Interviewer: What surface of the target does this nanobody cover?

Designer: A patch of strands, a neighbouring helix and nearby loops on an archaeal endonuclease/exonuclease/phosphatase domain-containing protein. Every structure and outcome here is computed, not measured.

Interviewer: I have both sequences, numbered sequentially rather than by an antibody scheme.

Target: MKILNWNTHPNNNRTSQALSMFEDLDPDIITLQEVSQEFSQEIELYAKDKSLHVNLTLDWIRRGKPYYLVTILKDIPLETKDLLYRTRRNGLLSKALGWKETLNYSVAELEAQTIINGHLEHHAGPITRRRQLDEMLAQLGDDTNILGVDLNQWFPFEKKSNKRLLRKHNLTDIVRGRTVSNGLCLDGIIVSEDLAQLEYDFEKQFRHGSDHYPLFVEFYD

Starting binder: DVQLVESGGGSVQAGGSLRLSCAASGKDLNLLLMGWFRQAPGKEREGVAAGIPFRNSTYYADSVKGRFTVSLDNAENTVYLQMNSLKPEDTALYYCAAGRSASTHRLDPKYLDYWGQGTQVTVSS

What does L32P/R55S/D113S do to the binder?

Designer: L32 rests against target L56, T57 and Y68. R55 hydrogen-bonds to target Q37 and S40 and forms a salt bridge with E44, while D113 sits near the target's like-charged D82. The predicted effect is strongly negative, with no reliable binding arrangement. Lost contacts or proline's backbone constraints could be responsible, but the mutations cannot be separated.

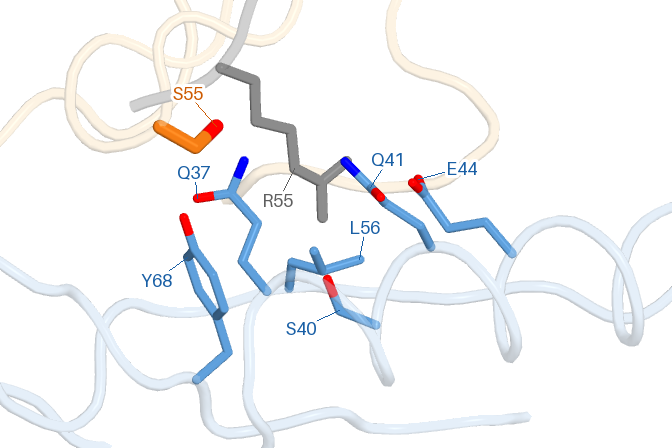
R55S near target Q37, S40 and E44, with the old side chain gray, the new one orange and target residues blue. Here and below, any dashes link polar atoms that lie close in one sampled model; only those that persist from model to model count as bonds in the text.

Interviewer: What about Y111F?

Designer: In CDR3, Y111 hydrogen-bonds to the backbone of target P77 and leans on T80. Removing its hydroxyl is predicted to improve binding. Phenylalanine nestles against target H53, I76, P77 and T80, and binder H105 gains contacts, so close packing seems worth more than that hydrogen bond. This becomes the best design so far.

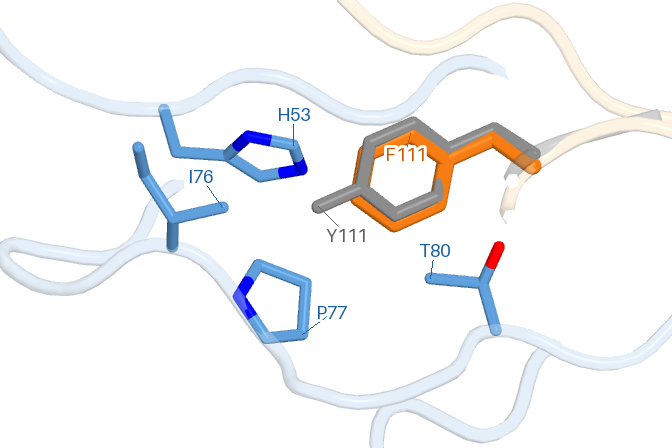
Y111F beside target H53, I76, P77 and T80.

Interviewer: And adding R55E/A102V/Y114H?

Designer: R55 pairs with target E44, A102 bonds backbone to backbone with target L56, and Y114 has no lasting contact. The variant is expected to reduce affinity sharply and is dropped. The binder docks elsewhere, with E55 against target R176 and G177. Repulsion from E44 may contribute, though no mutation is isolated.

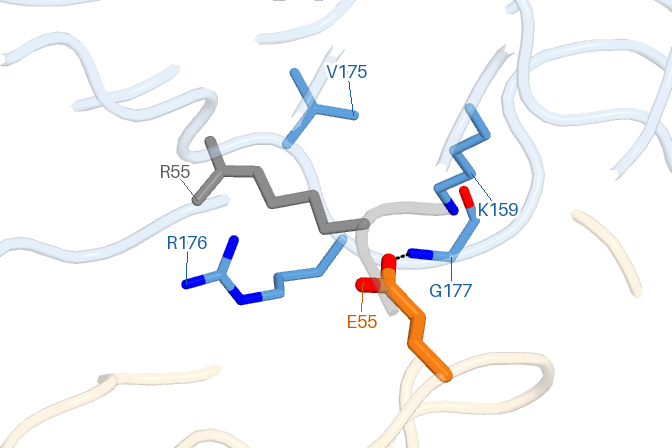
R55E near target R176 and G177, with the earlier binder overlaid.

Interviewer: How does D28E fare?

Designer: D28, in CDR1, touches target L84 and forms a salt bridge with R88. The mutation is predicted to be harmless but brings no gain, so D28 stays. Glutamate keeps both contacts, suggesting that either acid can reach.

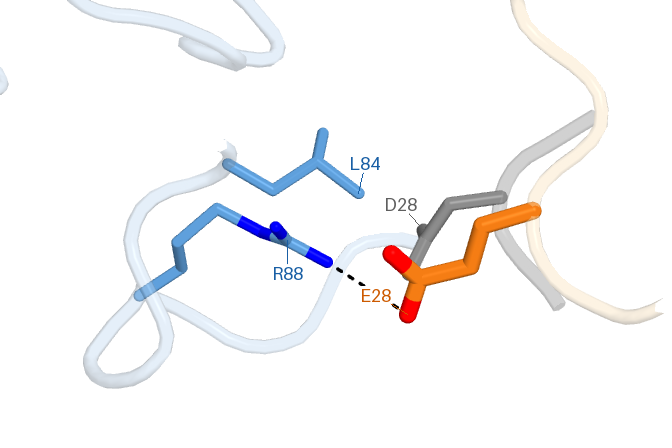
D28E beside target L84 and R88.

Interviewer: What happens with P53R/R55W/H105Y?

Designer: P53 has no stable contact, R55 engages target Q37, S40 and E44, and H105 meets target H53 and I76. Together the mutations are predicted to stabilize the complex, and all are kept. W55 spreads over target Q37, S40, Q41, E44 and L56 and hydrogen-bonds to Y68. R53 only grazes Y68, and Y105 packs where histidine did. Binder S103 gains a hydrogen bond to target H53, while a few other contacts disappear. Broader coverage of the helix may help, but this variant cannot apportion credit.

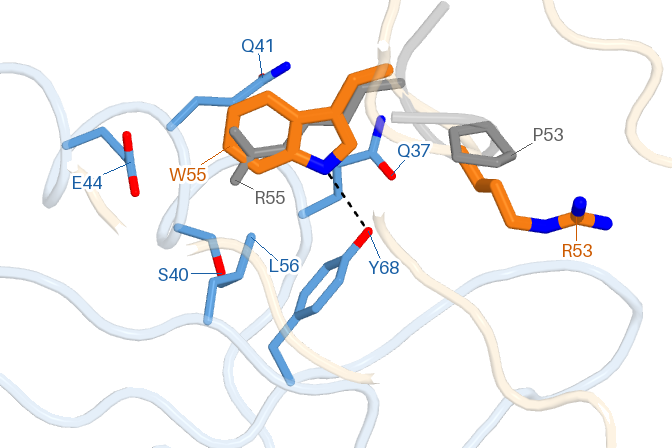
R55W and P53R near target Q37, S40, Q41, E44 and Y68.

Interviewer: What about S103Y on that design?

Designer: It replaces the serine bonded to target H53 and is predicted to impair binding severely. No dependable pose emerges, perhaps because a ring cannot fit so close to the target strand. Serine stays.

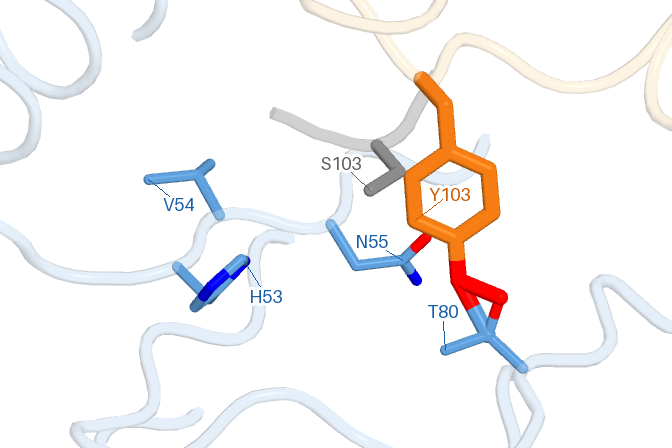
S103Y near target H53, V54 and N55.

Interviewer: And W55R?

Designer: That removes the ring covering the target helix and bonding to Y68. The predicted effect is negative. Arginine regains its bonds to target Q37, S40 and E44, but these apparently matter less than broad packing. Tryptophan stays, now with some credit of its own.

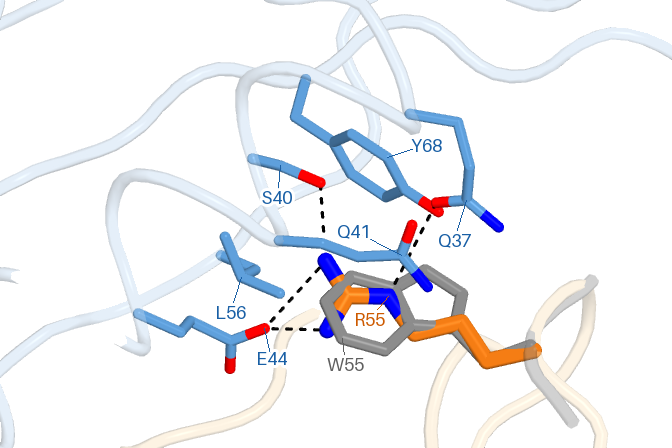
W55R beside target Q37, S40, E44 and Y68.

Interviewer: What does R100K do?

Designer: R100 lies against target D82. Lysine is expected to reduce affinity and is not kept. It merely brushes target L56, T57, L58 and D82, so charge alone seems insufficient without arginine's reach and flat tip.

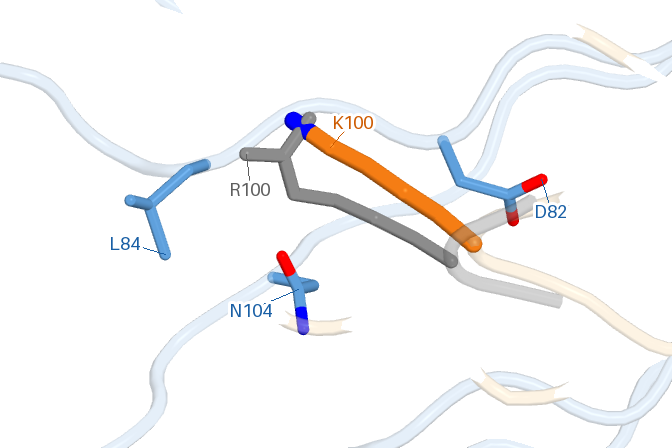
R100K near target D82, L84 and N104.

Interviewer: And D113E?

Designer: D113 is the acid near target D82. Predicted binding is essentially unchanged, so aspartate remains. Glutamate leaves the like charges close together, which probably explains it.

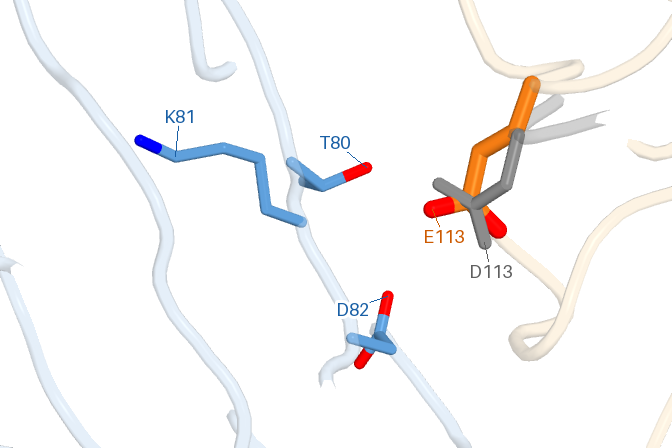
D113E near target T80, K81 and D82.

Interviewer: How about F111L?

Designer: F111 sits on target P77 and T80. Leucine is predicted to destabilize the complex greatly and is rejected. It scarcely reaches target H53 and T80, and binder L32, F54 and S103 each lose a contact. The ring may help seat the whole binder.

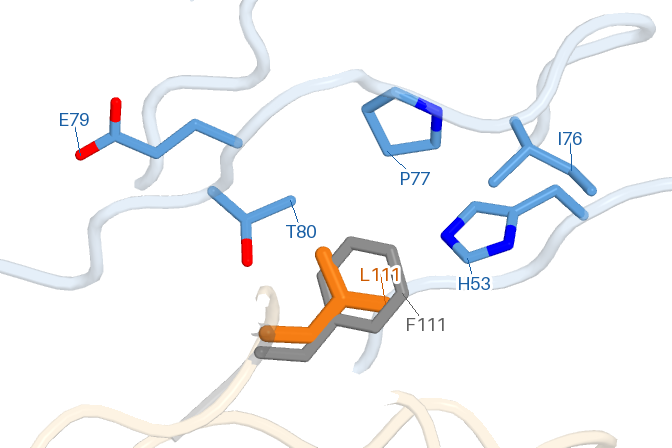
F111L near target H53, P77 and T80.

Interviewer: What comes of R100Q/A102N/R106K?

Designer: These CDR3 residues meet target D82, the L56 backbone and E44, respectively. The combination is predicted to be very harmful and is discarded. No trustworthy pose remains. Losing R100 would fit the lysine result, but any of the three could contribute.

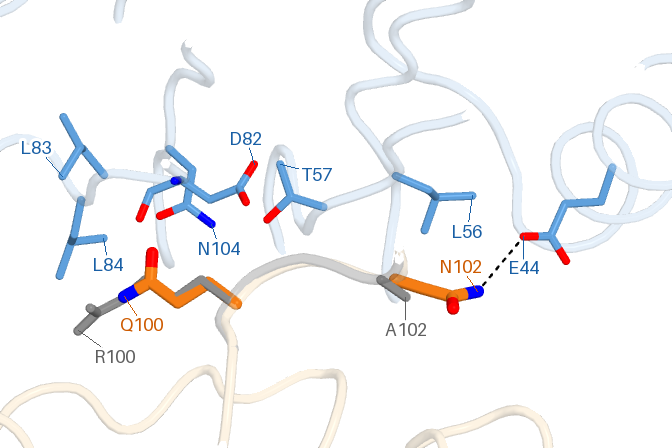
R100Q and A102N near target L56, T57 and D82.

Interviewer: And N30T?

Designer: N30, in CDR1, now touches target T102. The predicted effect is neutral, and asparagine stays. Threonine touches L103 instead, apparently trading one peripheral contact for another.

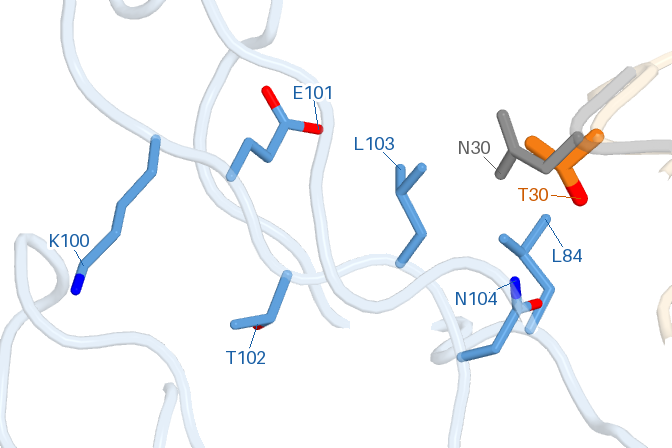
N30T beside target T102 and L103.

Interviewer: What about K110R/F111R/D113K?

Designer: K110 hydrogen-bonds to the backbone of target P77, F111 packs against P77 and T80, and D113 neighbours target D82. This variant is predicted to impair binding heavily and is set aside. R111 bonds to the P77 backbone, but R110 and K113 hold no steady contact. Losing the ring is a plausible cause, given F111L, though unproven.

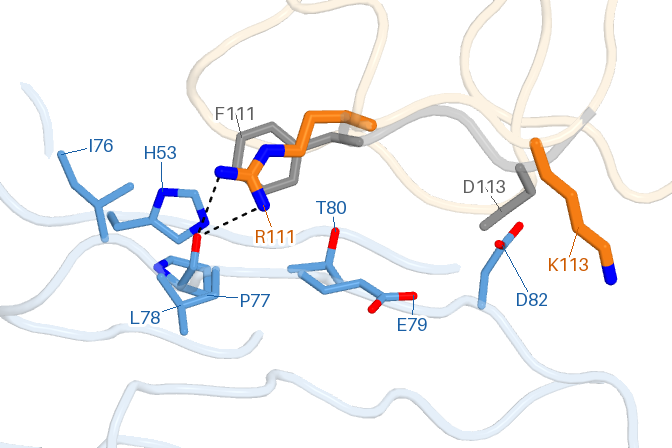
F111R and D113K near target P77, T80 and D82.

Interviewer: How does W55Y compare?

Designer: W55 covers the target helix and bonds to Y68. Tyrosine is expected to leave affinity about the same, so tryptophan remains. The new ring contacts target Q37, Q41, L56 and Y68 and hydrogen-bonds to S40. Either aromatic seems adequate.

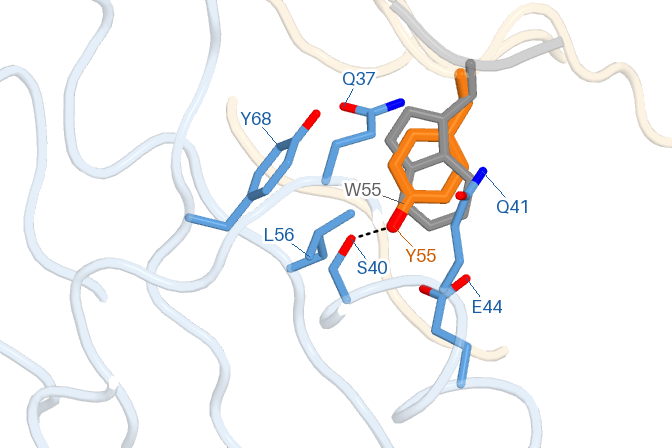
W55Y beside target Q37, S40, Q41 and Y68.

Interviewer: And D113K by itself?

Designer: It replaces the negative charge beside target D82. The mutation is predicted to be helpful and is kept. Lysine settles against D82, and binder K110 gains contact with target L78. Relief of repulsion is the likely reason, a benefit that the accompanying mutations apparently masked earlier.

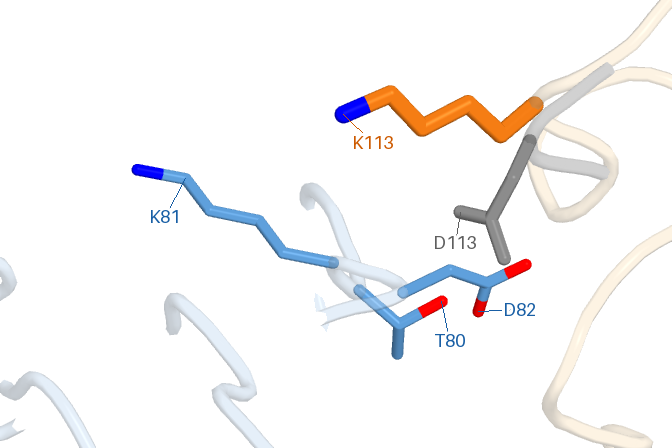
D113K near target T80, K81 and D82.

Interviewer: Which design is best overall?

Designer: The one carrying P53R/R55W/H105Y/Y111F/D113K, which is expected to enhance affinity greatly over the start.

Final binder: DVQLVESGGGSVQAGGSLRLSCAASGKDLNLLLMGWFRQAPGKEREGVAAGIRFWNSTYYADSVKGRFTVSLDNAENTVYLQMNSLKPEDTALYYCAAGRSASTYRLDPKFLKYWGQGTQVTVSS

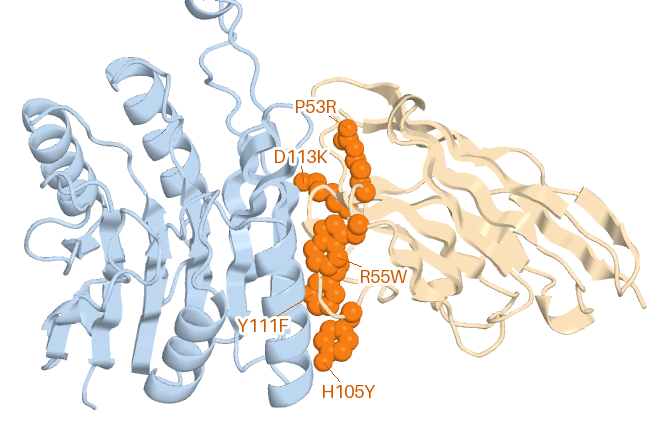
The final complex, with the target pale blue, the binder pale orange and changed side chains as orange spheres.

Interviewer: So what does this target want from a binder?

Designer: The predictions favor tryptophan or tyrosine at binder position 55, against the target helix, and phenylalanine at 111, over target P77 and T80. Near target D82 they favor arginine at 100 and lysine at 113. Binder A102 and T104 pair with the target strand's backbone, with a small serine between them bonding to target H53. Binder L32, F54 and Y105 add packing, while R106 and an acid at 28 form salt bridges with target E44 and R88. The predictions argue against a bulky ring at binder 103, losing the ring at 55 or 111, lysine at 100, and an acid facing target D82.